# Varying a nanobody against monooxygenase nsrS

Target, monooxygenase nsrS from Aspergillus novofumigatus: MPAPADIQAATLNKFLAAWREGSAPDTMALWSDDFKQRLLPLSLGESSFRSRDQAALFYPGLVENLRNWELHIKEIVHDSARGTAAVYATSQADTPFSGEKWTNEYAIFLSFSEDGTKVCRLEEMMDSAFYQSFVPKFQRYLMGLGGLKK

Starting nanobody, numbered sequentially: QVQLVETGGGLVQPGGSLRLSCTASGFTMLYMIMNWVRQAPGKGLEWLSRIVPTLSWKKYADSVKGRFTISRDNAKNTLYLQMNSLQPDDTAVYFCAREKVNFFYPEQTETSWGQGTQVTVSS

All structures and binding outcomes here were predicted by computation, and none came from an assay.

## 1. T54I

Consider T54I, in CDR2: relative to the starting design, predicted affinity was neither raised nor lowered. The binder's Thr54 had hydrogen-bonded to the backbone of target Ala56, whereas isoleucine rested against target Pro60. Nonpolar contact may have offset the lost bond. The starting design remained the incumbent.

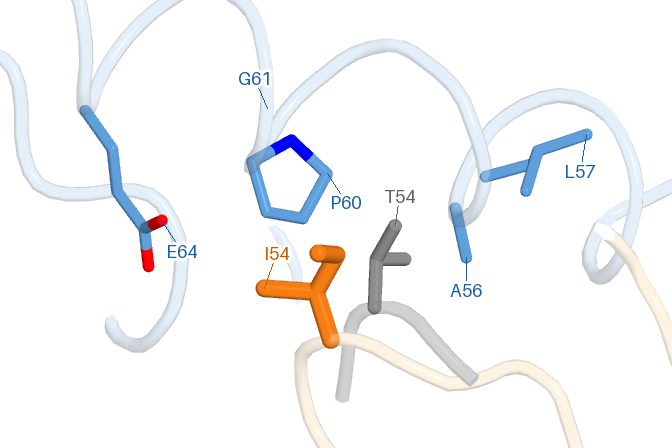
T54I, with the old side chain gray, the new one orange, and target residues including Ala56 and Pro60 blue. Here and below, any dashes link polar atoms that lie close in one sampled model; some don't hold up in repeat predictions, and the text doesn't count them.

## 2. W57Y

W57Y, in CDR2, was a probable impairment, and a large one. The binder's Trp57 had spanned target Met28, Trp31, Arg52 and Ala56. The smaller ring may have covered this patch poorly in the loop as it then stood, but the variant could not be placed reliably and was dropped.

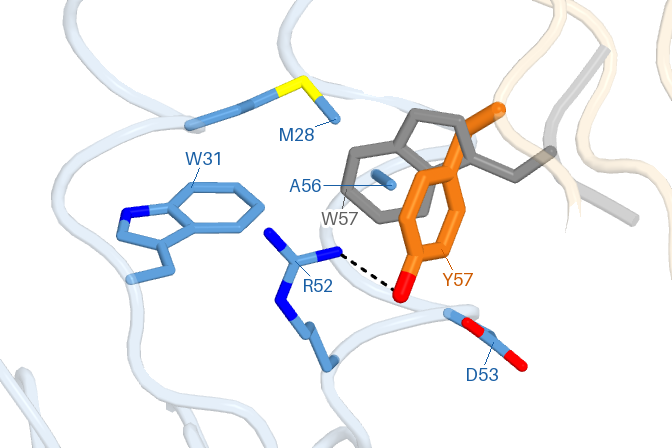
W57Y near target Met28, Trp31, Arg52 and Ala56.

## 3. M32Y

After M32Y, in CDR1, computed affinity was about the same. The binder's Met32 had only grazed target Leu57, while tyrosine leaned on target Met143. Neighboring Tyr31 of the binder traded target Leu142 for Leu145 and Gly146, suggesting that contact had mostly been redistributed. Methionine stayed.

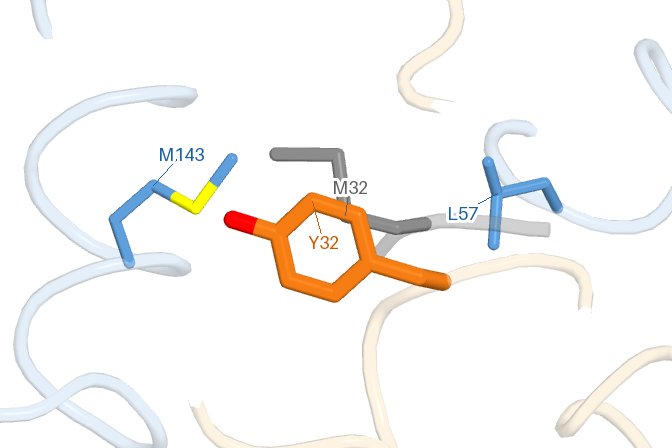
M32Y with target Leu57 and Met143.

## 4. T54L and F104L

Together, the T54L and F104L substitutions enhanced predicted affinity. In CDR2, Leu54 exchanged the hydrogen bond to target Ala56 for packing against target Leu57. In CDR3, Leu104 left target Leu39 and Leu44, kept Gln132 and Val135, and added Tyr131 and Pro136. A branched aliphatic side chain may have suited that helical surface, although neither substitution was tested alone. This variant became the incumbent.

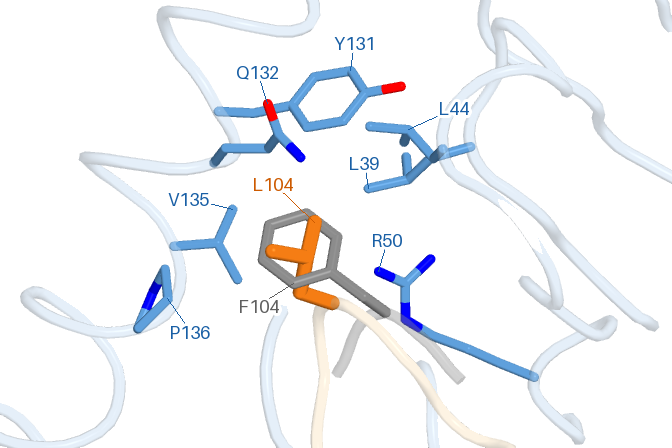
F104L among target Leu39, Leu44, Tyr131, Gln132, Val135 and Pro136.

## 5. T28N and W57Y

Against the incumbent, the variant with T28N and W57Y lost on modelled affinity. In CDR1, Asn28 kept target Gly146 and added Leu148. The ring at binder position 57 moved from target Arg52 and Ala56 to Asp53, and binder Ile33 and Leu54 both lost target Leu57. Reduced hydrophobic packing was a plausible cause, and the pair was set aside.

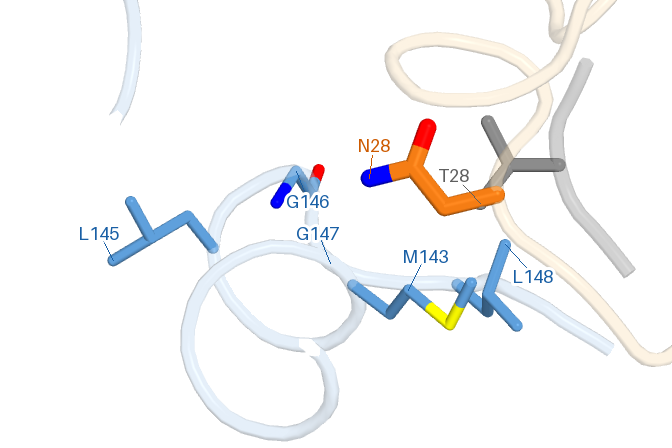
T28N near target Gly146 and Leu148.

## 6. L30E and Y105L

Consider L30E with Y105L: predicted affinity fell far below the incumbent's, and no dependable binding arrangement emerged. Leu30 in CDR1 had touched target Gly146, while Tyr105 in CDR3 had lain against target Leu44 and hydrogen-bonded to Gln132. Either the new charge or the missing phenol ring could have been responsible.

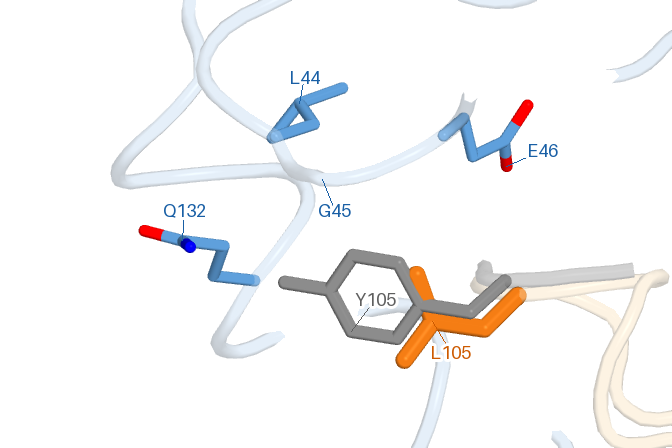
Y105L with target Leu44 and Gln132.

## 7. T28N and N102D

T28N with N102D was a probable severe impairment. Beforehand, binder Thr28 had sat against target Gly146, and Asn102 in CDR3 had just brushed target Gln139. These modest contacts did not explain so large a drop, and the variant's placement was too uncertain to show whether the new negative charge mattered. The incumbent stood.

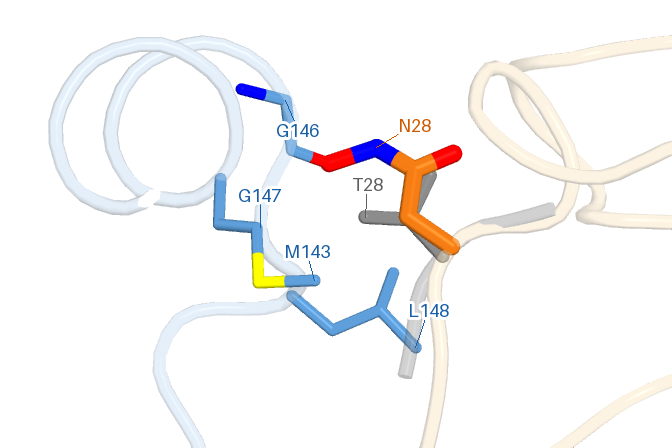
T28N beside target Met143, Gly146, Gly147 and Leu148.

## 8. L55M and F103T

After L55M and F103T, expected affinity was far lower, with no trustworthy model of the complex. Leu55 in CDR2 had contacted target Met28 and Ala56. Phe103 in CDR3 had nestled against target Leu57, Phe58 and Gln139, its backbone hydrogen-bonded to target Arg50 and Gln139. Small, polar threonine probably could not fill the ring's space, though methionine may have contributed. Neither was kept.

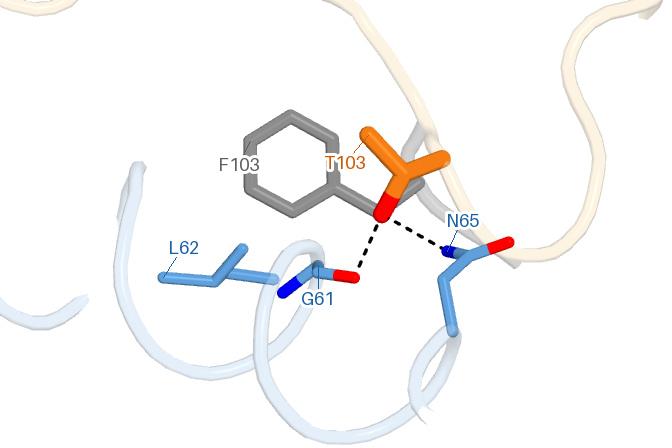
F103T, with the old binder laid onto the new pose, near target Gly61, Leu62 and Asn65.

## 9. P53G and W57Y

The P53G and W57Y substitutions, both in CDR2, enhanced computed affinity. Binder Pro53 had made no consistent contact, and glycine only skimmed target Leu57. Where tryptophan had packed against target Arg52 and Ala56, tyrosine both packed against and hydrogen-bonded to Arg52. Binder Leu54 and Leu55 also reached target Glu64 and Pro25, respectively.

Both earlier variants containing W57Y had retained Pro53 and fared worse, so glycine may have freed the loop to seat the tyrosine. A substitution's value can depend on its neighbors. The pair joined the incumbent.

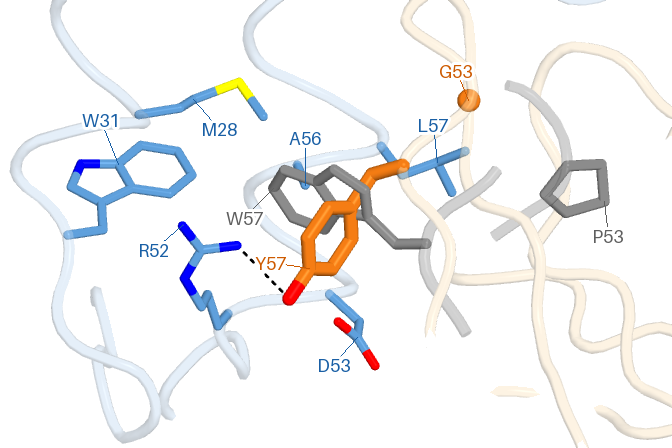
W57Y and P53G with target Arg52, Ala56 and Leu57.

## 10. Y57D and E107N

Against the incumbent, the variant with Y57D and E107N lost on predicted affinity. Binder Asp57 formed a salt bridge with target Arg52 but sat close to the like charge of target Asp53. Repulsion and the missing ring may have outweighed the bridge. Position 107 in CDR3 made only glancing contact with either side chain. Both substitutions were discarded.

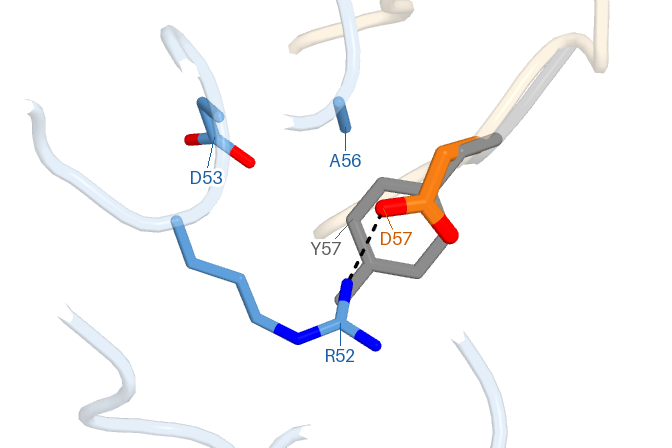
Y57D beside target Arg52, Asp53 and Ala56.

## 11. T28N

Consider T28N alone: modelled affinity was essentially unmoved. Binder Thr28 had rested on target Gly146 and Gly147, whereas asparagine lightly touched Leu142, Met143, Leu145 and Gly146. Close packing here appeared dispensable, but the incumbent kept threonine.

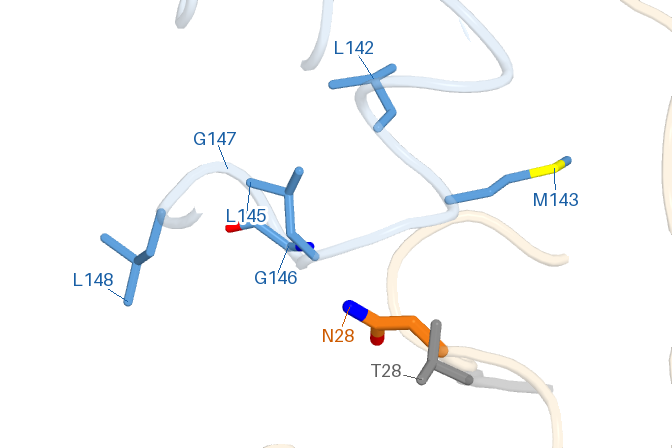
T28N with target Leu142, Met143, Leu145, Gly146 and Gly147.

## 12. Y31F and V101A

For Y31F with V101A, the verdict was a probable major impairment, with no credible bound structure. Tyr31 in CDR1 had contacted target Leu142. Val101 in CDR3 had pressed against target Gln54 and Leu57, with a backbone hydrogen bond to Gln139. Alanine may have left a cavity, though the lost tyrosine hydroxyl could also have mattered. The incumbent was unchanged.

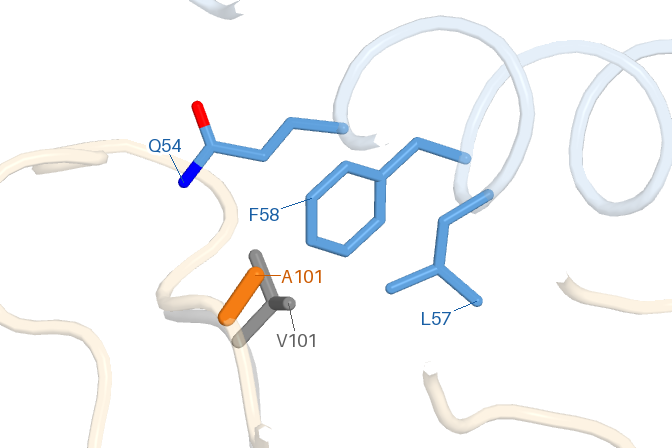
V101A near target Gln54, Leu57 and Phe58.

## 13. I33N and F103Q

After I33N and F103Q, predicted affinity was much lower, and the binder's position was unresolved. Ile33 in CDR1 had lain across target Asp53 and Gln54, while binder Phe103 had covered target Leu57 and Phe58. Both hydrophobic side chains became amides, which are costly to bury without hydrogen-bond partners. This rejected variant again hinted at Phe103's importance without isolating it.

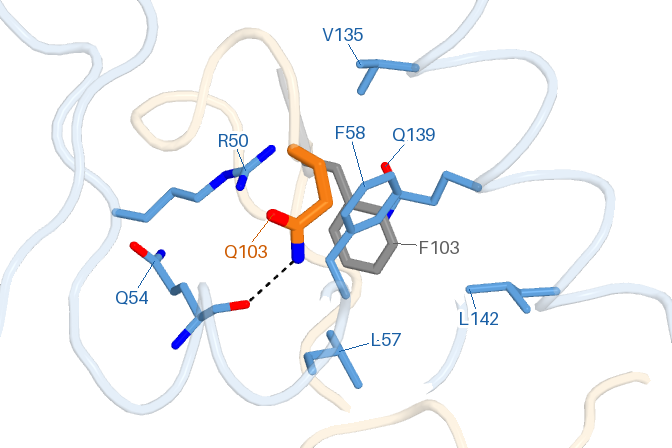
F103Q among target Arg50, Leu57, Phe58 and Gln139.

## 14. T28P and L55V

The T28P and L55V substitutions reduced expected affinity and were not retained. Binder Pro28 kept target Gly146 and swapped Gly147 for Met143. Binder Leu55 had bridged target Pro25, Met28 and Pro60, but the shorter valine reached only Pro60. Binder Leu54 also lost target Pro60 and Glu64, so thinner CDR2 packing was a reasonable explanation.

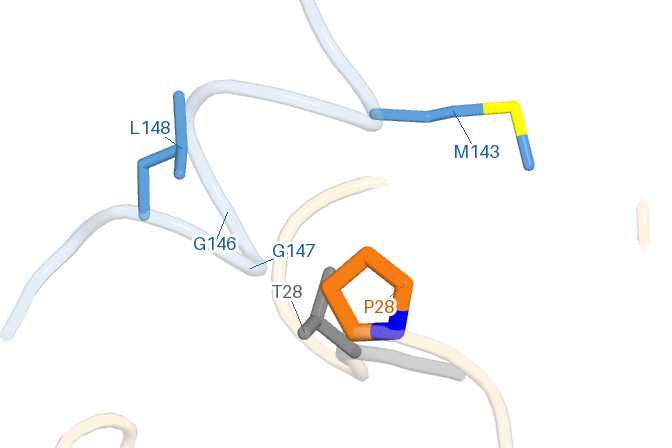
T28P beside target Met143, Gly146 and Gly147.

## 15. T28N and M32N

Against the incumbent, the variant with T28N and M32N tied on computed affinity. Binder Asn28 held on to target Gly146 but not Gly147. Binder Asn32 gave up methionine's packing against target Met143 and scarcely reached Leu57. These CDR1 positions seemed to tolerate small polar residues, but neither change was adopted.

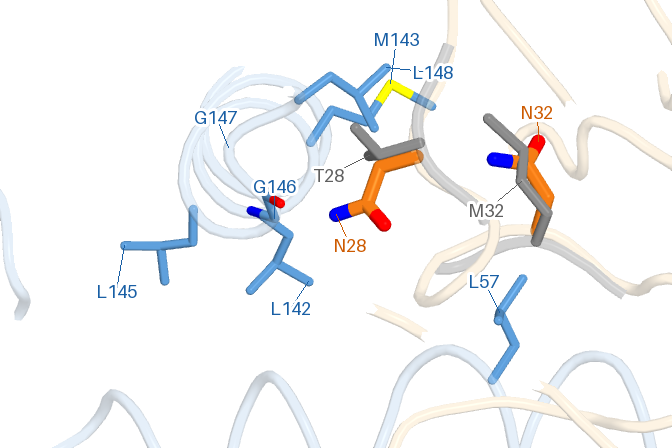
T28N and M32N with target Leu57, Met143 and Gly146.

## 16. L54T

Consider L54T, a return to the starting residue: relative to the incumbent, predicted affinity was raised. Leucine had packed against target Pro60 and Glu64. Threonine stayed against Glu64 and hydrogen-bonded to it, and a hydroxyl plausibly suited that carboxylate better than a hydrocarbon did. In the starting design Thr54 had bonded to target Ala56, so the altered loop apparently offered it a different partner. This variant became the incumbent.

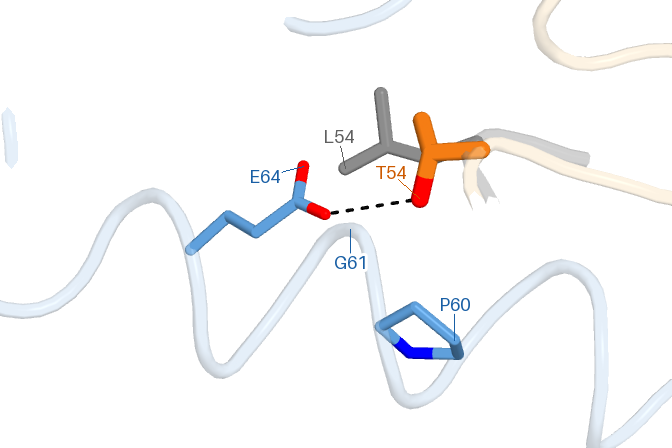
L54T near target Pro60, Gly61 and Glu64.

## 17. T28N

T28N on this incumbent was a probable wash. Binder Thr28 had touched target Gly146 and hydrogen-bonded to the backbone of Gly147, while asparagine merely brushed Leu142 and Met143. The bond seemed to be worth little, perhaps because water could replace it. Threonine remained.

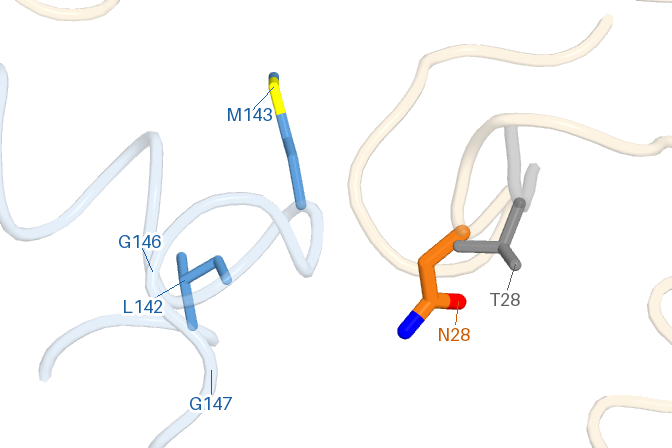
T28N with target Leu142, Met143, Gly146 and Gly147.

## 18. M32N

After M32N, modelled affinity was about the same. Methionine's packing against target Met143 dwindled to faint contact with Met143 and Leu57. Binder Thr28 gained packing and a hydrogen bond to the backbone of target Met143, possibly compensating. The incumbent kept Met32.

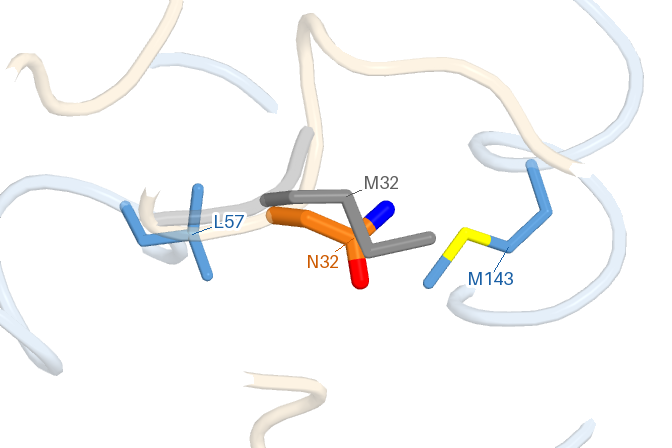
M32N beside target Leu57 and Met143.

## 19. R50K and P106H

The R50K and P106H substitutions reduced predicted affinity. In CDR2, Lys50 preserved the salt bridge to target Asp53. In CDR3, His106 retained proline's contacts with target Ser48, Phe49, Arg50 and Gln54, and added hydrogen bonds to Glu46, Ser48 and the Phe49 backbone.

Those gains did not explain the decline. Losing proline's rigidity may have unsettled the loop, since binder Leu104 came away from target Gln132 and Val135, but lysine could have played a part. Neither was carried forward.

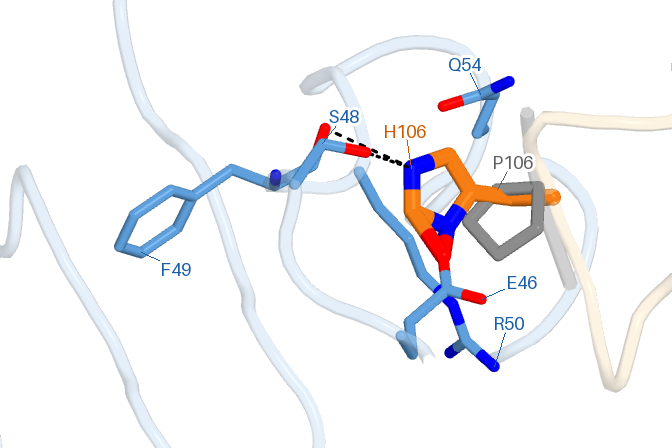
P106H with target Glu46, Ser48, Phe49, Arg50 and Gln54.

## The best design and what the predictions favored

Variant 16 was the best overall, with predicted affinity far above that of the starting design and a moderately confident modelled interface. It differed from the start by P53G, W57Y and F104L.

Final sequence: QVQLVETGGGLVQPGGSLRLSCTASGFTMLYMIMNWVRQAPGKGLEWLSRIVGTLSYKKYADSVKGRFTISRDNAKNTLYLQMNSLQPDDTAVYFCAREKVNFLYPEQTETSWGQGTQVTVSS

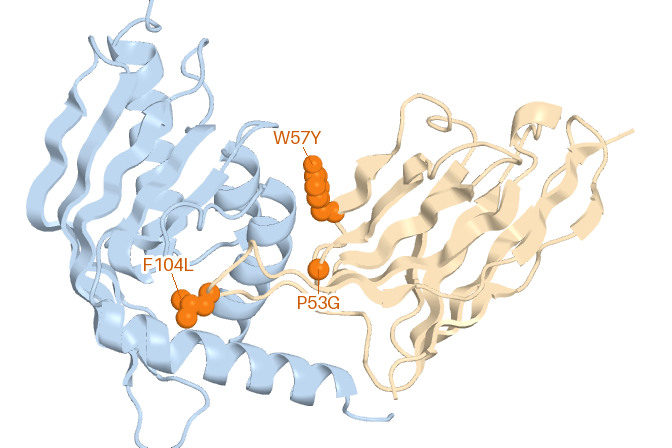
The final complex, with the target pale blue, the binder pale orange, and side chains that differ from the start as orange spheres.

In CDR3, the predictions favored hydrophobic side chains: Val101 and an aromatic Phe103 around target Leu57 and Phe58, and Leu104 against target Val135 and Pro136, with Tyr105 and Pro106 retained. In CDR2, they favored a hydroxyl at 54 facing target Glu64, leucine's reach at 55, and tyrosine at 57 against target Arg52 when accompanied by Gly53. Binder Arg50 and Lys59 supplied positive charge to target Asp53. In CDR1, Tyr31 and Ile33 provided packing, while positions 28 and 32 were more forgiving.

The predictions disfavored variants that shortened binder residues 55 or 101, made 33 or 103 polar, or put an acid at 30, 57 or 102. Each of those warnings came from paired substitutions, so the share owed to any one position remained an inference.